Designing a minibinder against a bacterial ABM domain-containing protein

Target sequence: MALQDQPAYIIKMRAKPGLGDQLFELATAGMKKSGSSDRFIMAREDEDPDVLWNFEVFRSEEVKDAYENGPLADELRDEIIGLLAEPPMRIPVHPYSALPADPS

Starting binder sequence: MKLEEIDVSELNPRVFDPGFAKEPKAYRYEKDGVTYQILVYKTKKGKVYLSVAESSGRPIARIDLEGKDTDISPEEVVEYVESVI

Folding the sequences together gives this model.
Amino acid sequence: MALQDQPAYIIKMRAKPGLGDQLFELATAGMKKSGSSDRFIMAREDEDPDVLWNFEVFRSEEVKDAYENGPLADELRDEIIGLLAEPPMRIPVHPYSALPADPS
Amino acid sequence: MKLEEIDVSELNPRVFDPGFAKEPKAYRYEKDGVTYQILVYKTKKGKVYLSVAESSGRPIARIDLEGKDTDISPEEVVEYVESVI
Repeated sequence: MALQDQPAYIIKMRAKPGLGDQLFELATAGMKKSGSSDRFIMAREDEDPDVLWNFEVFRSEEVKDAYENGPLADELRDEIIGLLAEPPMRIPVHPYSALPADPS
Repeated sequence: MKLEEIDVSELNPRVFDPGFAKEPKAYRYEKDGVTYQILVYKTKKGKVYLSVAESSGRPIARIDLEGKDTDISPEEVVEYVESVI
């Protein structure tokens, strides 16, 4: 499974003012619980702690589809959407390179 | 200042995922040369929201419509959109 064959998203989320900590904790815990990602990087903007960026890499298209249509993703989206000040941005991508190259 | 109901398939997929939404209603709103898209929807747990973005994909706002259903009037939609643009 080459990294470039893995579907991924770059996601931006803006929490309601002052809810950045809650958004970050919820999103991180949700990603860990799902087990659908080989890797993800969650970051907060230095100048605005209510803004979260996530780079999320799925094991395969099949795993991505199963997660996205499953109950855990639905539950996480319901909880996250309540914390947001605006719609999230989601940009579909495929990773090109990474260090370490093997997510294990 | 015109509100038009549109098919959810016309929404910019960068900022709208209508497949997640229950009972979605989508709109286009034009004001001062800027075109906006709006999605009024219910989550699977029954929470009702109104999301606004520029048609280009720049997110604007998401409003919690507590006490409402997705059957809000076009006049109400315009009022909500105007409050955040």

All structures and binding changes described here are computational predictions, not experimental observations.

1. In the binder, Arg14 makes a backbone hydrogen bond with target Arg90, and Gly57 grazes target Met89. Binder Arg62 lies against target Ile81 and Glu86, near Lys16, and hydrogen-bonds to the backbones of Ile81, Leu84 and Ala85. How does a variant with R14D, G57I and R62A fare against the starting design? Prediction: It fares worse, with no reliable bound arrangement. Alanine may leave too little side chain at position 62, though the three effects cannot be separated.

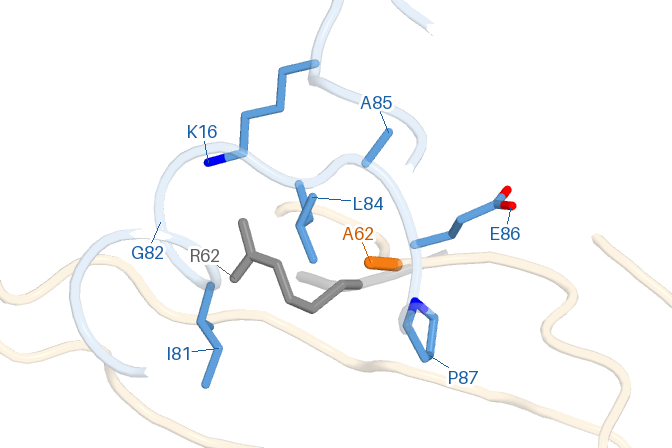
R62A near target Lys16, Ile81 and Glu86, with the old side chain gray, the new one orange and target residues blue. In every panel, a dashed line is a polar contact in that particular model; the text follows the consensus of the predictions, so the two can differ.

2. Binder Val15 sits in a loop and rests on target Met89. How does binding shift, if at all, with V15R alone? Prediction: It shifts downward, and the starting sequence remains the working design. The binder cannot be placed with confidence, so no contacts explain the loss.

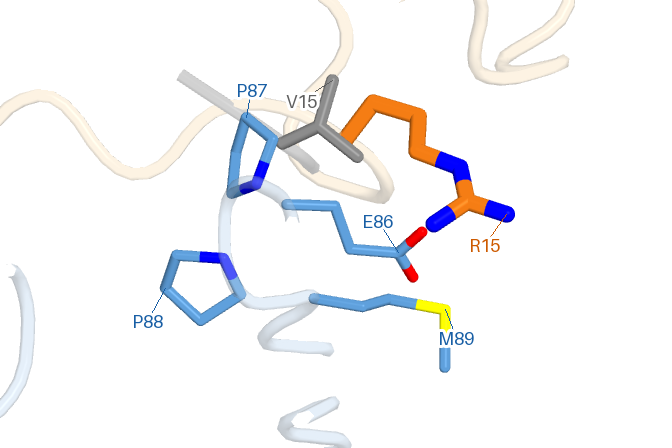
V15R beside target Pro87, Pro88 and Met89.

3. Should I expect V15W, which replaces the same valine on target Met89, to leave binding intact or change it? Prediction: Change it, for the worse. Again no dependable complex emerges. Tryptophan keeps the position hydrophobic, so its bulk may be the difficulty.

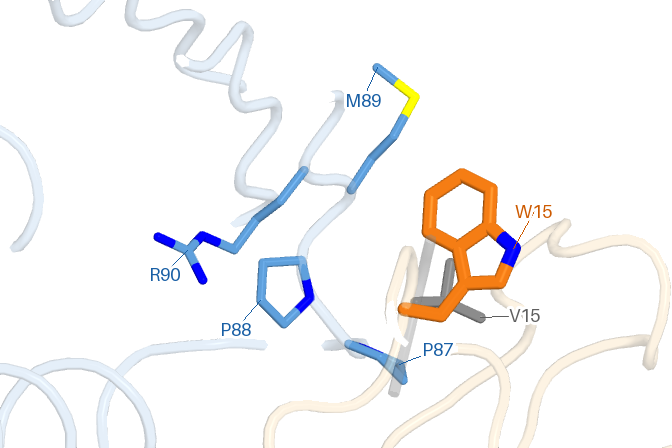
V15W beside target Pro88, Met89 and Arg90.

4. Binder Arg14 pairs with the backbone of target Arg90, binder Val15 touches target Met89, and binder Arg62, on the fifth strand, lies near the like charge of target Lys16. Do R14D, V15R and R62L together improve complementarity? Prediction: Yes, binding improves, and this becomes the working design. Asp14 keeps the backbone bond, while Arg15 touches target Pro88 and Met89 and hydrogen-bonds to the Pro87 backbone. Leu62 lies against target Ile81, Glu86 and Pro87, still bonded to Ala85. Since V15R alone was unfavorable, one plausible source of the gain is a nonpolar residue at 62 that escapes repulsion from target Lys16.

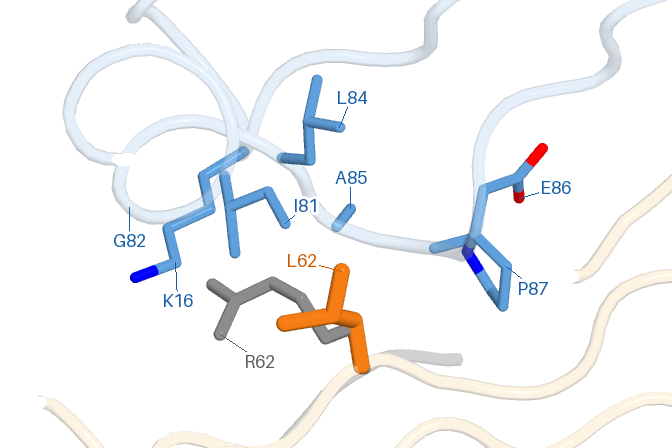
R62L among target Lys16, Ile81, Glu86 and Pro87.

5. Binder Asp14 and Arg15 meet the target between Pro87 and Arg90, while the binder's loop residue Phe20 covers target Arg77 and Ile81. How does a variant with D14E, R15E and F20M fare against the working design? Prediction: It fares far worse, and its placement is uncertain. A negative charge beside target Met89 and the loss of the aromatic ring are both possible causes.

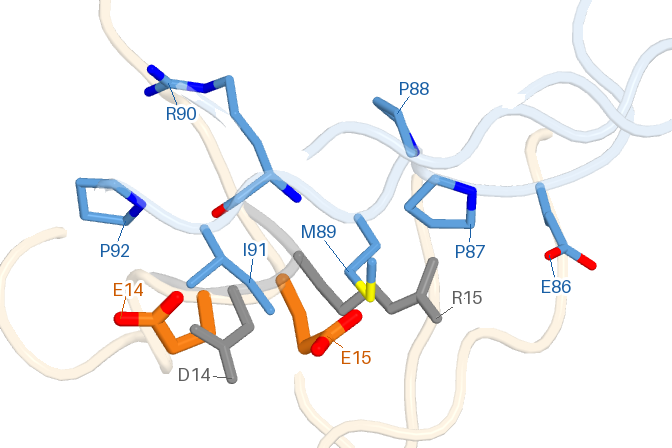
R15E and D14E overlaid on the earlier design's pose, along target Glu86 to Pro92.

6. Binder Arg15 contacts target Pro87, Pro88 and Met89, and binder Leu62 lies against target Ile81, Glu86 and Pro87. How does binding shift, if at all, with R15F and L62I? Prediction: It shifts upward, and both replacements are carried forward. Phe15 rests on target Met89, and Ile62 adds packing against target Leu84 and Ala85. Isoleucine, which branches closer to the backbone, may fit this target loop more snugly, although neither replacement is tested alone.

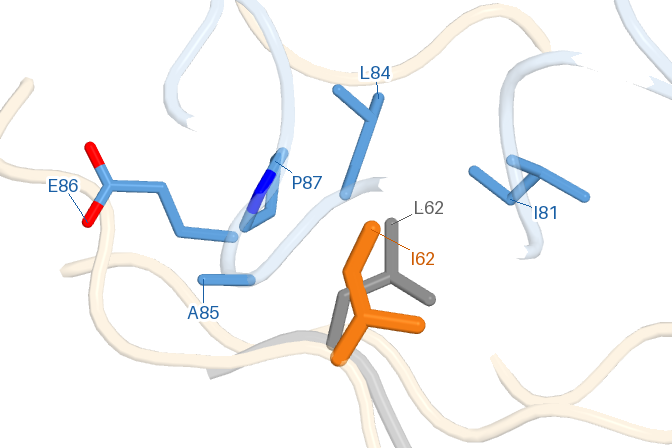
L62I against target Ile81 and Leu84 to Pro87.

7. Binder Phe15 rests on target Met89, while Val52, on the binder's fourth strand, only brushes target Pro87. Should I expect F15I and V52I to leave binding intact or change it? Prediction: Leave it roughly intact, so neither is kept. Ile15 touches target Pro87 as well as Met89, and Ile52 stays at the margin. Position 15 apparently does not need an aromatic ring.

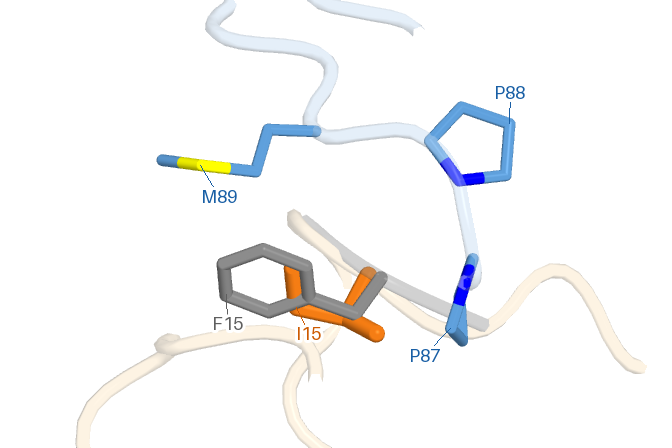
F15I beside target Pro87, Pro88 and Met89.

8. In the binder's loops, Asp17 forms a salt bridge with target Arg77, and Lys45 meets target Asp78 through packing and a backbone hydrogen bond. How do D17E and K45L alter the interaction? Prediction: They leave it essentially unaltered, and the working design stands. Glu17 bridges to target Arg90 instead, and Leu45 keeps both contacts with target Asp78. One salt bridge seems to substitute for the other, and the backbone bond does not require lysine.

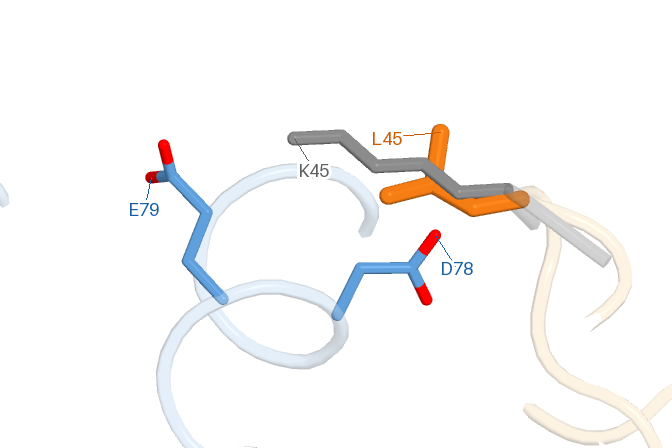
K45L beside target Asp78 and Glu79.

9. The binder's loop residue Pro59 leans on target Glu86 and Pro87. Does P59G improve complementarity? Prediction: No, binding is about unchanged, and proline stays. Glycine scarcely reaches either target residue, which suggests that this packing contributes little.

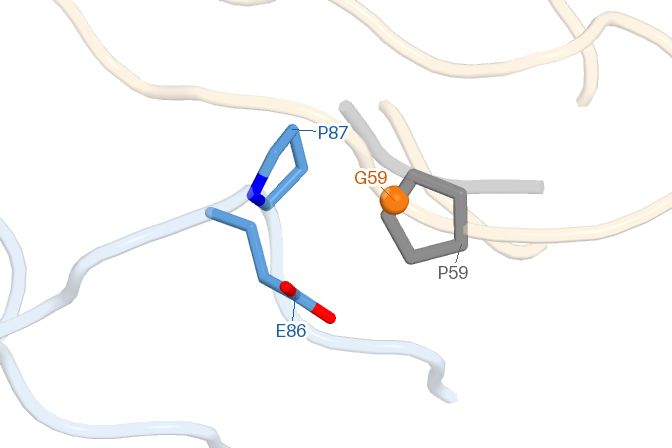
P59G beside target Glu86 and Pro87.

10. Binder Phe15 touches target Met89, binder Tyr41 on the third strand touches target Ile81, and binder Pro59 touches target Glu86 and Pro87. How does a variant with F15D, Y41W and P59N fare? Prediction: It fares far worse, with no trustworthy complex. Because position 59 tolerated glycine, the likelier causes are a charge against the target's nonpolar Met89 or an oversized ring at binder position 41.

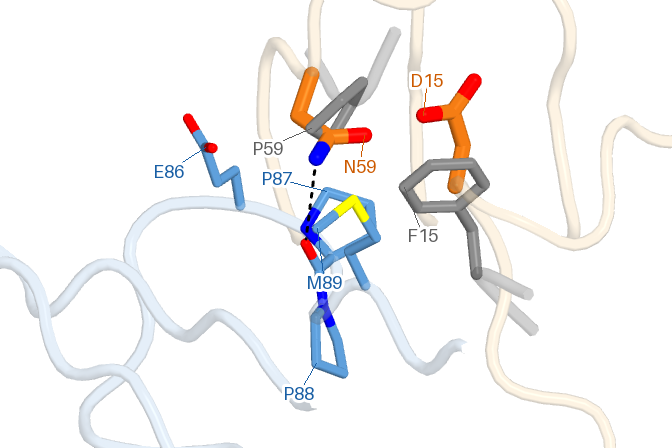
P59N and F15D along target Glu86 to Met89.

11. Binder Asp14 bonds to the backbone of target Arg90, and binder Phe20 lies on target Arg77. How does binding shift, if at all, with D14E and F20D? Prediction: It shifts sharply downward, and no bound position can be assigned reliably. Losing the ring against the target helix is a reasonable explanation, but variant 5 also paired that loss with D14E, so the two remain entangled.

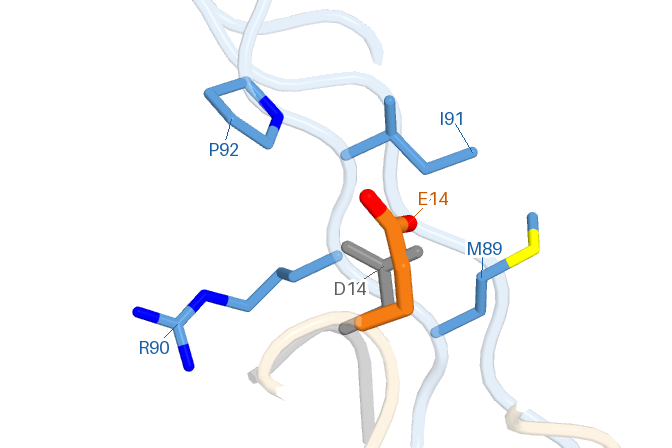
D14E overlaid on the earlier design's pose, near target Met89, Arg90 and Ile91.

12. Binder Asp17 bridges to target Arg77, binder Thr43 on the third strand hydrogen-bonds to target Asp78, and binder Ile62 fits against target Ile81 and Leu84 to Pro87. Should I expect D17W, T43N and I62H to leave binding intact or change it? Prediction: Change it, much for the worse. Trp17 touches target Arg77, Pro88 and Arg90 but cannot form a salt bridge, and Asn43 loses the hydrogen bond. His62 gains a bond to the backbone of target Ile81 but gives up packing on Ala85 and Pro87. The new contacts apparently cannot repay those lost.

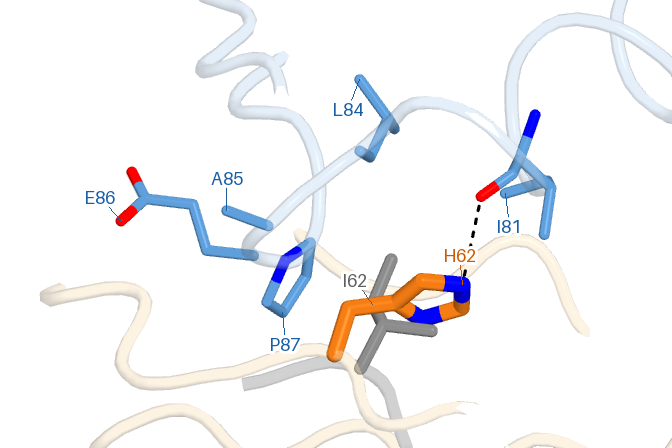
I62H against target Ile81 and Leu84 to Pro87.

13. Binder Lys45 contacts target Asp78, and binder Ile62 spans target Ile81 and the loop after it. How do K45N and I62G alter the interaction? Prediction: It is greatly diminished, leaving no convincing bound structure. Position 45 accepted leucine, so suspicion falls on glycine, which removes the side chain at 62 and may loosen that strand.

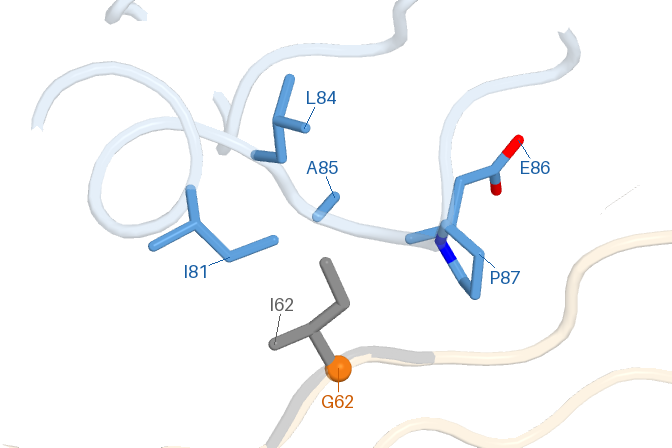
I62G overlaid on the earlier design's pose, by target Ile81 and Leu84 to Pro87.

14. Binder Asp14 holds target Arg90 through its backbone, while Ser51, on the binder's fourth strand, hardly reaches target Pro87. Do D14R and S51L improve complementarity? Prediction: Yes, binding improves, and both enter the working design. Arg14 keeps the backbone bond and touches target Ile91, while Leu51 reaches target Ile81 and Pro87. Elsewhere, binder Lys22 gains a salt bridge with target Asp74, and binder Lys45 leaves target Asp78. Leucine plausibly fills a nonpolar gap, though arginine may share the credit.

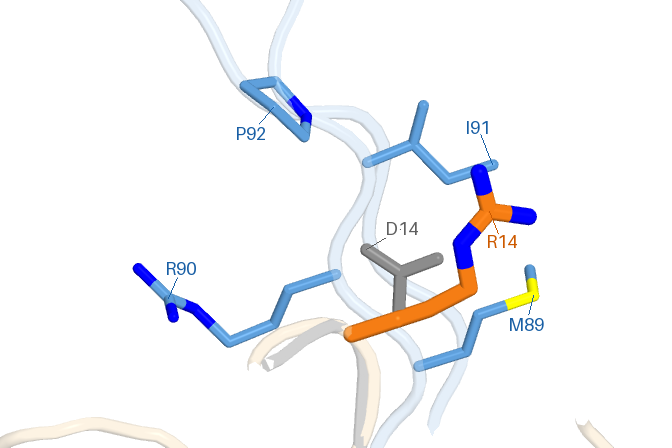
D14R beside target Met89, Arg90 and Ile91.

15. Binder Phe15 still sits on target Met89. How does the F15V variant fare against the working design? Prediction: It fares better, and valine is carried forward. Val15 keeps that contact, and binder Pro59 gains one with target Pro87. This single replacement isolates the benefit, perhaps because a compact side chain lets the neighboring surfaces settle together.

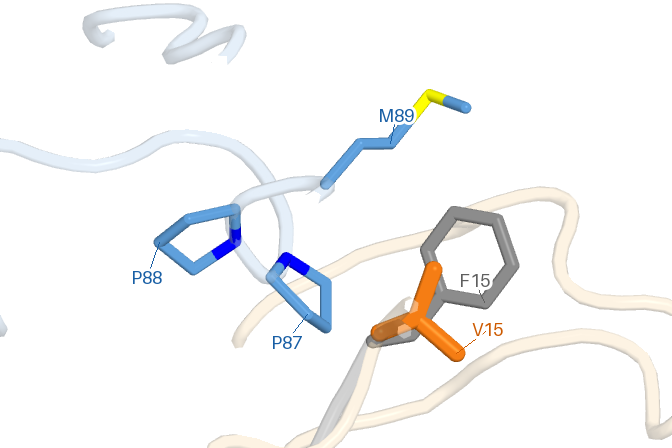
F15V beside target Pro87, Pro88 and Met89.

16. The binder's loop residue Lys22 bridges to target Asp74 but lies near the like charge of Arg77. Binder Tyr41 hydrogen-bonds to target Asp78 and touches Ile81. How does binding shift, if at all, with K22E and Y41M? Prediction: It shifts downward. Glu22 finds no lasting partner, and Met41 only skims target Ile81. Binder Thr43 and Lys44 also lose contacts with target Asp78, suggesting a looser hold along the helix.

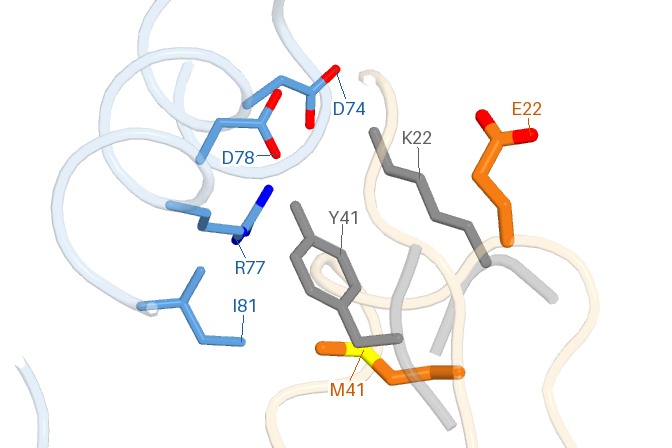
Y41M and K22E facing target Asp74, Arg77, Asp78 and Ile81.

17. Binder Arg14 pairs with the backbone of target Arg90, binder Tyr41 meets target Asp78 and Ile81, and binder Leu51 covers target Ile81 and Pro87. Should I expect R14L, Y41E and L51S to leave binding intact or change it? Prediction: Change it, for the worse. Leu14 adds packing on target Met89 and Ile91, and Glu41 bridges to target Arg77. However, Ser51 makes almost no contact, binder Asp17 loses its bridge to target Arg77, and binder Phe20 slides from target Arg77 and Ile81 to Asn69 and Asp74. Reduced coverage of target Ile81 probably outweighs the gains.

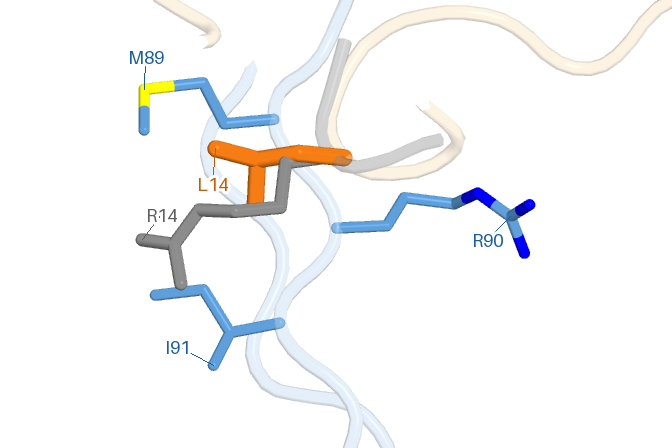
R14L beside target Met89, Arg90 and Ile91.

18. On the binder's fourth strand, Tyr49 covers target Ile81 and Gly82, and Leu51 covers target Ile81 and Pro87. How do Y49V and L51Y alter the interaction? Prediction: It is greatly diminished. Val49 reaches only target Ile81, and Tyr51 keeps leucine's partners, but binder Tyr41 loses target Asp78 and Ile81, and binder Thr43 loses target Asp78. Moving the large ring may push the neighboring strand off the helix.

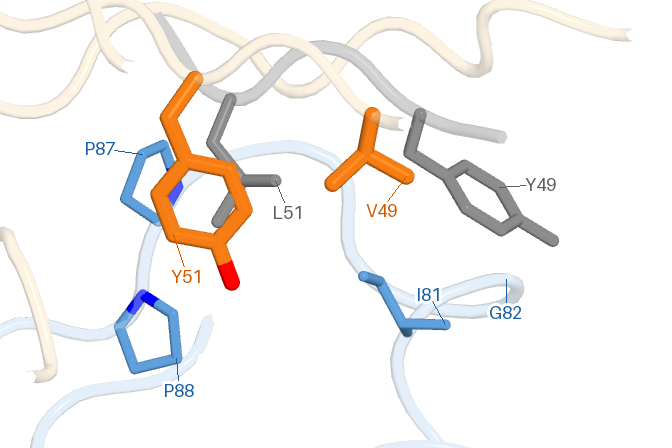
L51Y and Y49V near target Ile81, Gly82 and Pro87.

19. Binder Phe20 lies on target Arg77 and Ile81, and binder Ile62 on target Ile81 and Leu84 to Pro87. Do F20Y and I62V improve complementarity? Prediction: No, binding is about unchanged, and neither is adopted. Both new residues keep the same partners, probably because the ring at 20 and the branched shape at 62 are preserved.

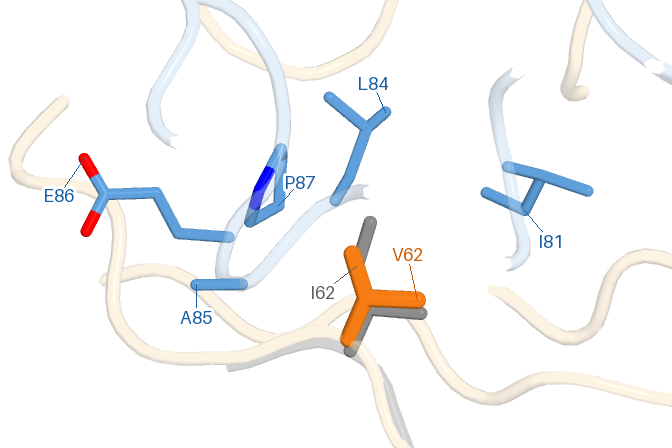
I62V against target Ile81 and Leu84 to Pro87.

The best design overall is variant 15, which is predicted to bind far better than the start. With positions 14 and 15 back at their original residues, it differs only by S51L and R62I.

Final binder sequence: MKLEEIDVSELNPRVFDPGFAKEPKAYRYEKDGVTYQILVYKTKKGKVYLLVAESSGRPIAIIDLEGKDTDISPEEVVEYVESVI

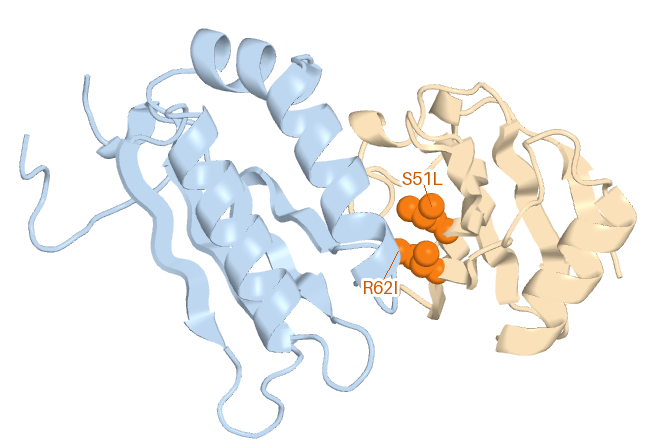
The final complex, with the target pale blue, the binder pale orange and the side chains changed by S51L and R62I as orange spheres.

What does this target want from a binder? The predictions favor nonpolar coverage of target Ile81 and the loop from Leu84 to Pro87. Binder position 62 suits isoleucine, or apparently valine, with its backbone bonded to target Ala85. Position 51 suits leucine, supported by aromatic residues at 20, 41 and 49. Against target Met89, compact Val15 is preferred, while binder position 14 supplies a backbone bond to target Arg90 that several side chains allow. Around this center, the favored design pairs binder Asp17 with target Arg77 and Arg90, binder Lys22 with target Asp74, and binder Tyr41 with target Asp78.

The predictions disfavor tryptophan at binder position 15, and arginine there as a lone change. Variants also fare poorly when they carry acidic residues at 15, lose the ring at 20, replace Tyr41, move the ring from 49 to 51, or put alanine, glycine or histidine at 62, although those lessons come from combined replacements and are less certain.